Side-chain swaps in a minibinder for a bacterial pirin-domain protein

The surface this binder covered was a mixed one: strands rich in histidines and aromatic rings, loops bearing prolines and greasy side chains, and a helix lined with charges. It belongs to our target, a bacterial pirin N-terminal domain-containing protein. The binder, a small helical protein of 83 residues, lay against it mainly through its first helix, the following loop and its fourth helix. All the structures and binding effects here were predicted by computation, and none should be taken as an experimental result.

Target sequence: MNSLSARLPDNTRRISHSTRGHGHGPIVRLMSPSDFGRLLKPFVFLDLFETDLRLFGSMPLHPHSGIATITVITEGNLRFDDPDSGTGLIGYGGVEWMRAGAGVWHGKELSAGTSSRVQGFQLWIALPAALELAPVDSQYLEADAMPHAGPARVILGEYQDVRSPVRAPSGITYLLVTLAAGQRWEYQPPAGHEVLWLSVSRGTLRSPEPILEGELVAFEPGNGALTLEAGDQGDAVFVLGSAVPHPHELKMGSYSVHTSMQALNTGEANIQRLGERLRAQSSPESGTRSTPIYK

Starting binder: SEEEKAKILLFFIIAFSSIRLDDEEVEELRKIFFKNYKRLGTKEGEKEMRKELRKFFRKKYGDTERAYRAATNLFNIIYLYVN

Here is the predicted structure of the unmutated complex.
């Protein structure tokens, strides 16, 4: 067997960085605002999680400002009950979108679905300055509402004239992709998408170097196509992000990312005020809780 | 159960925040939770939890607004989860 020239096209974008992330229990943190998120702006955070959500009653309330969070599921499903989106399940190809903007506490809209195990990615994007203090906007969409471009489900943005219904900022593409064993696929980023990365939840890829299950890789800036080939042993499941580079230095809190210290202080003050108000309204005697999304 | 609550808290701290924690820090937070959560319905328990979280984040981030904000938000997350 000769392995000397299993090379992909000469003009494919090269891997510039890779990581296996850092694991804590049910999650692997693949990027955060202080590391790869600085390189890959507007993508600032990515966790790969795998857990049995049937142990939860409802998802704990938690705060954000300045970002949008995006959850996609690679195996299993989650239940949602959102005031604006109704009720349903998010499985492969479905999406949770939460633009936190000026500040939100949320989580109770999410709970265990029908599977005992769920695996997925949680992504944060840094919002452009015009939106980082905007009102909360949530969209929970089942897979049937989400479009395809070949093997790719278009989660955010537009790709090959297929547009996601999610109300994301322009200049961002986020895809959920499954390639069959041995399948070859070319991704041509939209014009200006010099930020490009992917992360594999199952299986392996080559481009032309191996990309293993559990890795995140970032590619060198440019506008060239990316050619991927799935390994021979089974399907490859991955997320891929590309975007116009975010122009601002990140200003970070524990739950927030903003484009300036002034905006960060505003967002942090907002979520702190909301959290204190929500706590003060909590009462064991009433049995009544605030809405699933408190803004 | 207490162990299940600790696992959920740990998952939440890690999964929904950008706080970077090493294994010792994770264990320290787990101990703070177990020591105090049964008393969160009382003024004494709330005061002790806030104090320990404030101490933890001051060690991690220094005596800064960042530390204060992290401690305050985490206290509210835990309180709302337990109550």
């Amino acid at each position: 067997m000769n392995s000397l020239s299993a090379r992909l096209p000469d003009n494919t974008r090269r891997i510039s960085h890779s990581t296996r992330g850092h694991g804590h229990g049910p999650i692997v943190r693949l990027m955060s605002p202080s590391d790869f998120g600085r390189l890959l702006k507007p993508f600032v955070f990515l966790d790969l999680f795998e857990t049995d959500l049937r142990l939860f009653g409802s998802m704990p309330l938690h705060p954000h400002s300045g970002i949008a969070t995006i959850t996609v599921i690679t195996e299993g499903n989650l239940r949602f009950d959102d005031p604006d989106s109704g009720t349903g399940l998010i499985g492969y190809g479905g999406v949770e979108w939460m633009r936190a903007g000026a500040g939100v506490w949320h989580g109770k809209e999410l709970s265990a679905g029908t599977s005992s195990r769920v695996q997925g990615f949680q992504l944060w994007i840094a919002l452009p300055a015009a939106l980082e203090l905007a009102p909360v906007d949530s969209q929970y969409l089942e897979a049937d509402a989400m479009p395809h471009a070949g093997p790719a489900r278009v989660i955010l943005g537009e790709y090959q004239d297929v547009r996601s219904p999610v109300r994301a900022p322009s200049g961002i593409t986020y895809l959920l992709v499954t390639l069959a064993a041995g399948q070859r696929w070319e991704y041509q980023p939209p014009a200006g998408h010099e930020v490009l990365w992917l992360s594999v939840s199952r299986g392996t890829l080559r481009s032309p170097e191996p990309i293993l299950e559990g890795e995140l890789v970032a590619f060198e800036p440019g506008n060239g196509a990316l050619t991927l080939e799935a390994g021979d042993q089974g399907d490859a499941v991955f997320v891929l992000g590309s975007a116009v580079p975010h122009p601002h230095e990140l200003k970070m809190g524990s739950y927030s990312v903003h484009t300036s210290m002034q905006a960060l202080n505003t967002g942090e003050a907002n979520i702190q005020r909301l959290g204190e108000r929500l706590r003060a309204q909590s009462s064991p005697e009433s049995g009544t809780r605030s809405t699933p999304i408190y803004k | 159960s207490e162990e299940e609550k600790a696992k959920i808290l740990l998952f939440f701290i890690i999964a929904f925040s950008s706080i970077r924690l090493d294994d010792e820090e994770v264990e320290e937070l787990r101990k703070i939770f177990f020591k105090n959560y049964k008393r969160l319905g009382t003024k004494e328990g709330e005061k002790e939890m806030r104090k320990e979280l404030r101490k933890f984040f001051r060690k991690k981030y220094g005596d800064t607004e960042r530390a204060y904000r992290a401690a305050t938000n985490l206290f509210n997350i835990i309180y709302l989860y337990v109550n």

Every swap was made in the binder, and each mutant was built from the best design so far and compared with it.

1. We began with I8L, F16M and E46Q. In the binder's first helix, I8 rested on target F56 and F16 on target M59 and H62, while E46, in the third helix, grazed target R279. The swaps were expected to make no real difference, so the starting design stayed. L8 also reached target L55, and M16 added target P60. Both remained hydrophobic, which probably let them do the old jobs.

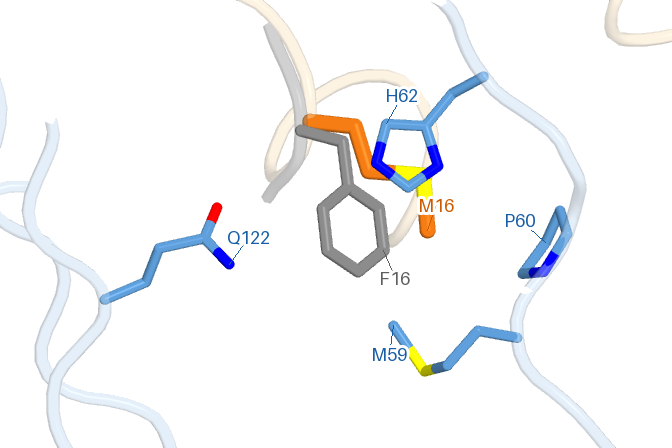
F16M beside target M59, P60 and H62, with the old side chain gray, the new one orange and target residues blue, as in all the close-ups. Each close-up shows one of several predicted models, with close polar atoms joined by dashes; only those that persist from model to model count as bonds in the text.

2. Next came F11K, F16D and Y61M. Binder F11 covered target P26, I27 and F56, F16 lay against target M59 and H62, and Y61 brushed target S254. This combination was expected to hurt, and it was dropped. K11 kept only target P26, D16 hydrogen-bonded to target H62 but lost M59, and M61 had no steady partner. Putting charges into greasy surroundings was the likely cost, though no swap was tested alone.

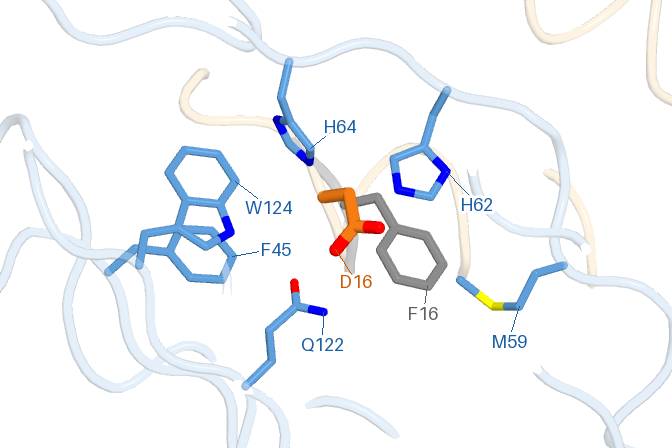
F16D among target F45, M59, H62 and H64.

3. This mutant carried L9M, F11Y and N76D. Binder L9 had no steady contact, F11 covered target P26, I27 and F56, and N76, in the fourth helix, touched target W105 and hydrogen-bonded to E276 and R279. The trio was expected to help, and it became the best design so far. M9 reached target F56 and P60, Y11 lay along target H24, G25 and P26, and D76 formed a salt bridge with target R279. Added hydrophobic cover and a matched charge were both plausible reasons, but their shares could not be separated.

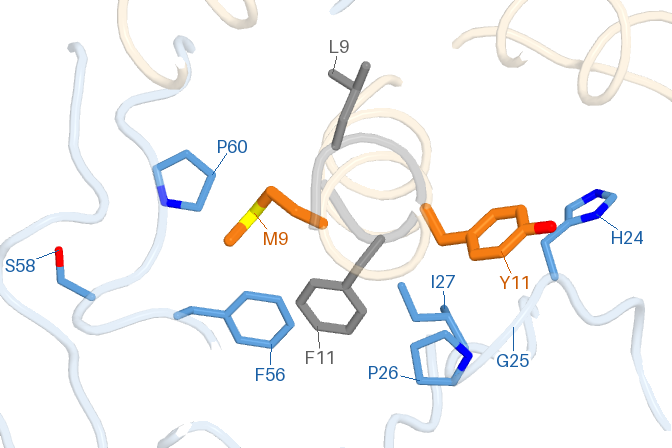
F11Y and L9M near target H24, G25, P26, F56 and P60.

4. On that background came G41N, Y61F and R69N. Binder G41 and Y61 had no steady target partners, and R69, in the fourth helix, leaned on target E268. No net change was expected, and the swaps were left behind. N69 hydrogen-bonded to target Q272, N41 skimmed target P284, and F61 stayed clear. One polar contact had apparently stood in for another.

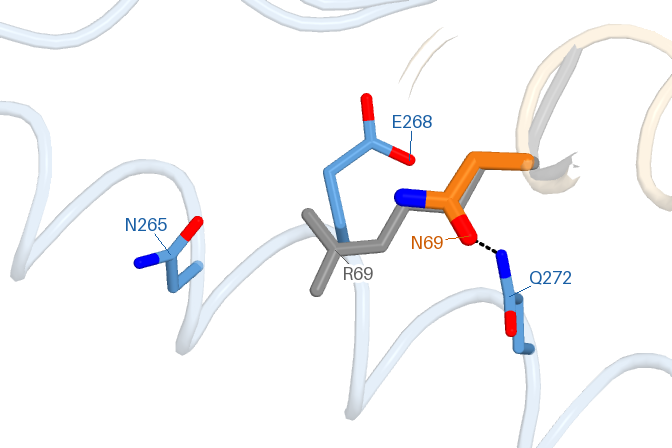
R69N beside target N265, E268 and Q272.

5. R66L was paired with I77V. Binder R66 scarcely met target M252, whereas I77 nestled among target H62, P63, W105 and Y255. Expected to neither help nor hurt, the pair was not kept. L66 touched target G253, and V77 lost target P63 while holding the ring-bearing neighbours. Valine, branched like isoleucine but a carbon smaller, seemed to fill enough of the space.

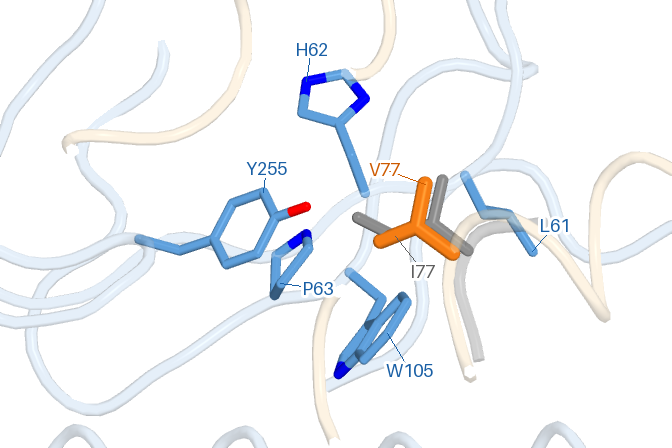
I77V among target H62, P63, W105 and Y255.

6. I77V returned with I13M. Binder I13 sat on target P60, and I77 was still among target H62, P63, W105 and Y255. Expected binding stayed level, so the best design so far stood. M13 kept target P60, although binder Y81 lost it, and V77 again gave up only target P63. That proline contact looked dispensable.

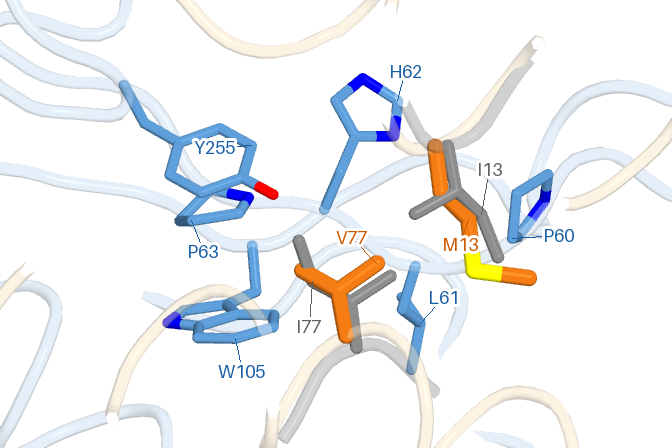
I77V and I13M near target P60, H62, P63, W105 and Y255.

7. Then came M9V and Y79W. Binder M9 touched target F56 and P60, and Y79 lay against target R279. These swaps were expected to leave binding much as it was, and neither went forward. V9 and W79 kept the same partners. Position 9 apparently did not need methionine's length, and either ring at 79 could offer arginine a flat face.

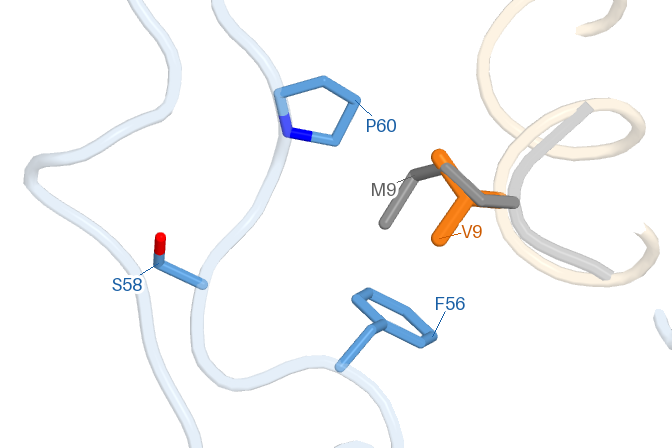
M9V beside target F56, S58 and P60.

8. S17L went in with F75W. Binder S17, in the loop after the first helix, touched target Y255 and hydrogen-bonded through its backbone to target R29, while F75 rested on target R279. The expectation was that they would hurt, so they were discarded. L17 kept those contacts, but W75 slipped almost clear of the arginine, and binder S18 and I19 lost target F45 and S254, respectively. Extra bulk at either site may have disturbed the fit.

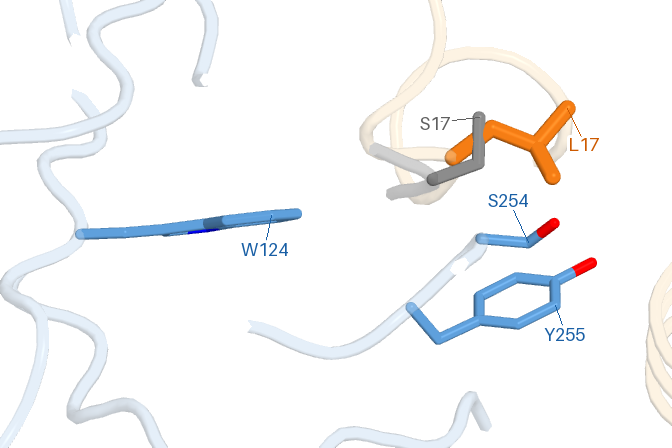
S17L near target W124, S254 and Y255.

9. This mutant combined R20H, F75Y and L80I. Binder R20 hydrogen-bonded to target S34, F75 met target R279, and L80 touched target W105 and L278. Little change was expected, and the mutant was set aside. H20 and Y75 preserved their contacts, while I80 added target L61 and R279. Each replacement probably retained what mattered: a polar group, a similar ring or a greasy branch.

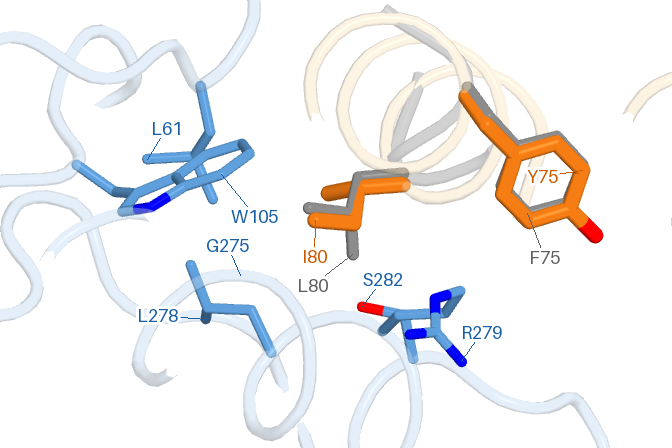
L80I and F75Y near target L61, W105, L278 and R279.

10. Two binder arginines changed in R20T and R69Q. R20 had hydrogen-bonded to target S34, and R69 had leaned on target E268. The result was an expected tie, leaving the best design so far in place. T20 still touched target S34, without the hydrogen bond, and Q69 met target E268 and Q272. Neither positive charge seemed essential.

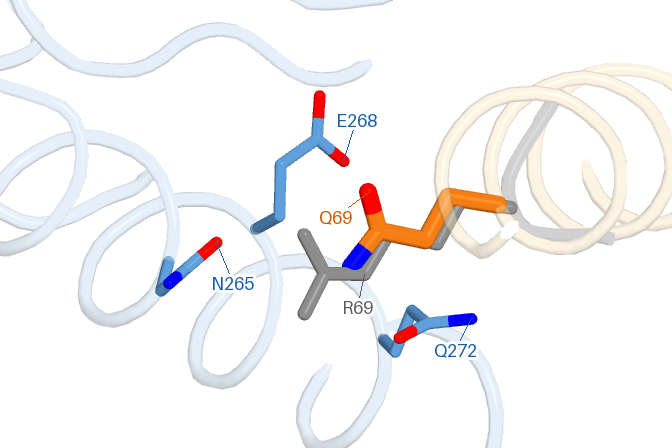
R69Q beside target N265, E268 and Q272.

11. S18G and L21Y both lay in the loop after the first helix. Binder S18 touched target F45 and W124 and hydrogen-bonded to the target backbone at G253, S254 and Y255, while L21 grazed target H24. Together they were expected to help, and this became the best design so far. G18 retained only the backbone-to-backbone bond with target S254, and Y21 still just grazed target H24. Elsewhere, binder F16 reached target Y255, and R69 formed a salt bridge with target E268. The swapped residues' own contacts did not explain the gain, though glycine's flexibility may have let the loop settle.

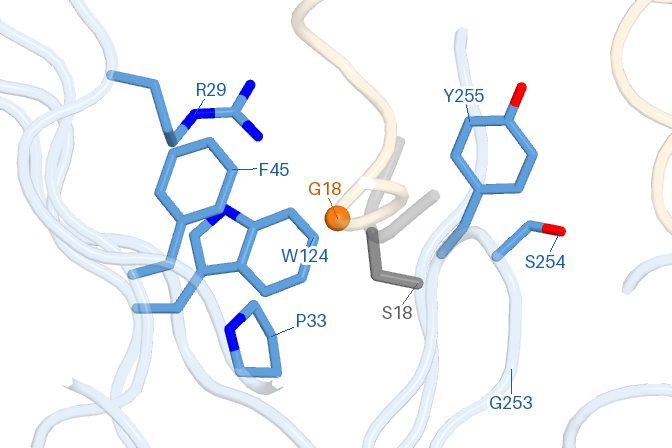
S18G near target F45, W124, G253, S254 and Y255.

12. From there we turned to F12I and F16L. Binder F12 spanned target P26, I27, F49, T51 and M59, and F16 touched target M59, P60, H62 and Y255. The expected effect was neutral, and both phenylalanines stayed. I12 shifted to target F56, M59 and P60, while L16 kept only target H62. Despite their broad contacts, neither ring appeared indispensable.

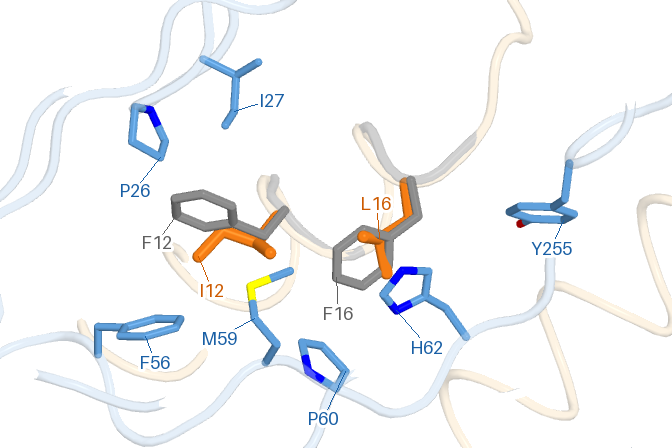
F16L and F12I near target I27, F56, M59, P60 and H62.

13. S17H was joined by N73G. Binder S17 hydrogen-bonded to target R29 and the backbone of S254, and both S17 and N73 touched target Y255. This pair was expected to hurt and went no further. H17 kept the R29 bond and met target S254 and Y255, but lost the S254 hydrogen bond. G73 made only glancing contact with target W105 and Y255. As with leucine, a larger residue at 17 may have crowded the loop, although glycine could also have loosened the fourth helix.

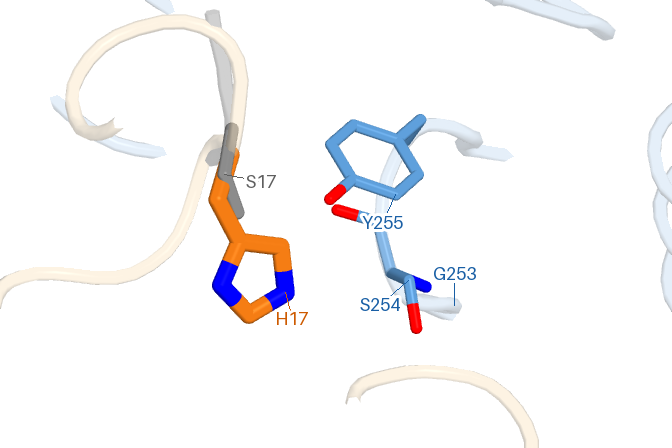
S17H beside target G253, S254 and Y255.

14. Another mutant carried F12Y and R20N. Binder F12 covered target P26, I27, F49, T51 and M59, and R20 now formed a salt bridge with target D35. Neither help nor harm was expected overall, so nothing was adopted. Y12 hydrogen-bonded to target T51 and the backbone of E50 but lost F49 and M59. N20 hydrogen-bonded to target S32, S34 and D35. The new bonds may simply have balanced what was given up.

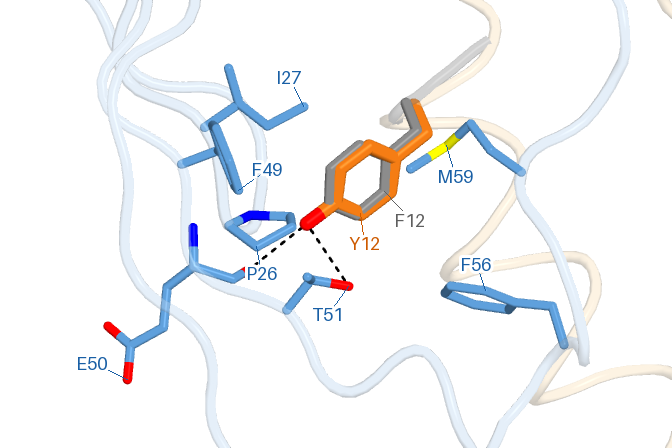
F12Y among target I27, F49, E50, T51 and M59.

15. I8V, F16A and R69N each shortened a side chain. Binder I8 touched target F56, and F16 met target M59, P60, H62 and Y255. R69 hydrogen-bonded to target N265 and made a salt bridge with E268. Binding was expected to hold steady, and the best design so far remained. V8 moved to target L55, A16 kept only target H62, and N69 hydrogen-bonded to target Q272. New contacts from binder F12, T72 and N73 perhaps offset the losses.

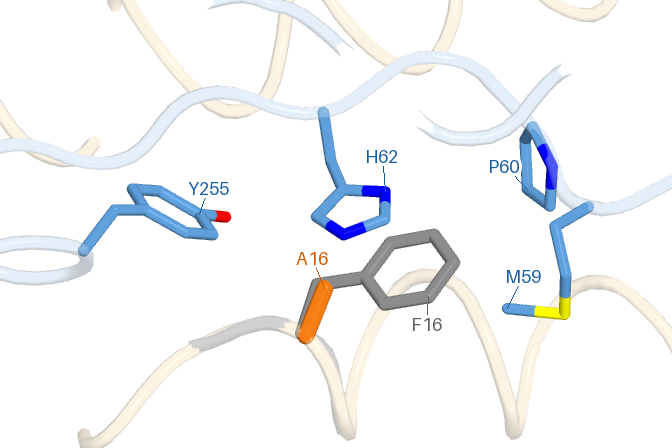
F16A near target M59, P60, H62 and Y255.

16. F16W came with Y79F. Binder F16 lay against target M59, P60, H62 and Y255, and Y79 against target R279. These swaps were expected to hurt and were not retained. W16 hydrogen-bonded to target Q122 but lost Y255, while F79 added target S282 and S283. Binder K5 lost target F56, and D23 lost its bond to target H24. Since methionine, leucine and alanine had been tolerated at 16, tryptophan may have been too large, though Y79F could have contributed.

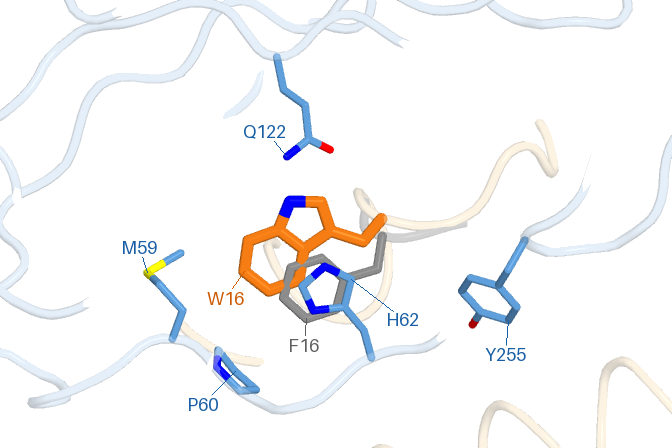
F16W among target M59, P60, H62, Q122 and Y255.

The best design overall was mutant 11, carrying L9M, F11Y, N76D, S18G and L21Y. It was predicted to bind better than the starting design, with a confidently modelled interface.

Final binder: SEEEKAKIMLYFIIAFSGIRYDDEEVEELRKIFFKNYKRLGTKEGEKEMRKELRKFFRKKYGDTERAYRAATNLFDIIYLYVN

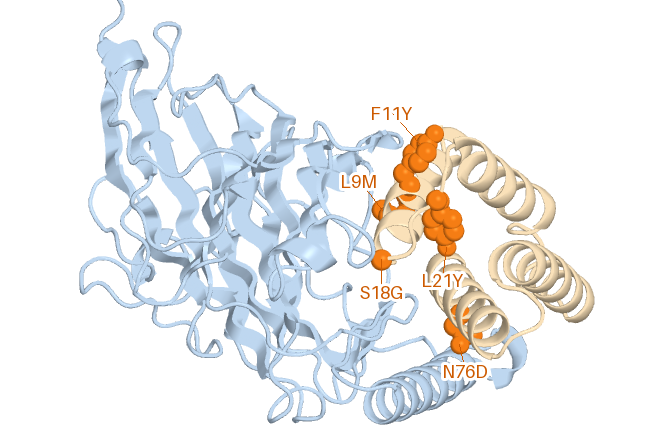
The whole final complex, with the target pale blue, the binder pale orange and side chains that differ from the start as orange spheres.

So what did this target want? The predictions favored a greasy first helix, with binder positions 8, 9, 12, 13 and 16 covering target P26, I27, F56, M59, P60 and H62, and a ring at 11 against target H24 to P26. Exact size was often negotiable. In the loop, they favored small residues, serine at 17 and glycine at 18, with backbone bonds to target R29 and S254.

Along the fourth helix, they favored branched hydrophobic side chains at 77 and 80 against target W105, and aspartate at 76 facing target R279, flanked by rings at 75 and 79. Binder positions 20 and 69 accepted several polar residues.

The changes to avoid, on these predictions, were charges at 11 or 16, bulk at 17, tryptophan at 16 or 75, and glycine at 73. All were tested alongside other swaps, so each preference remained an inference.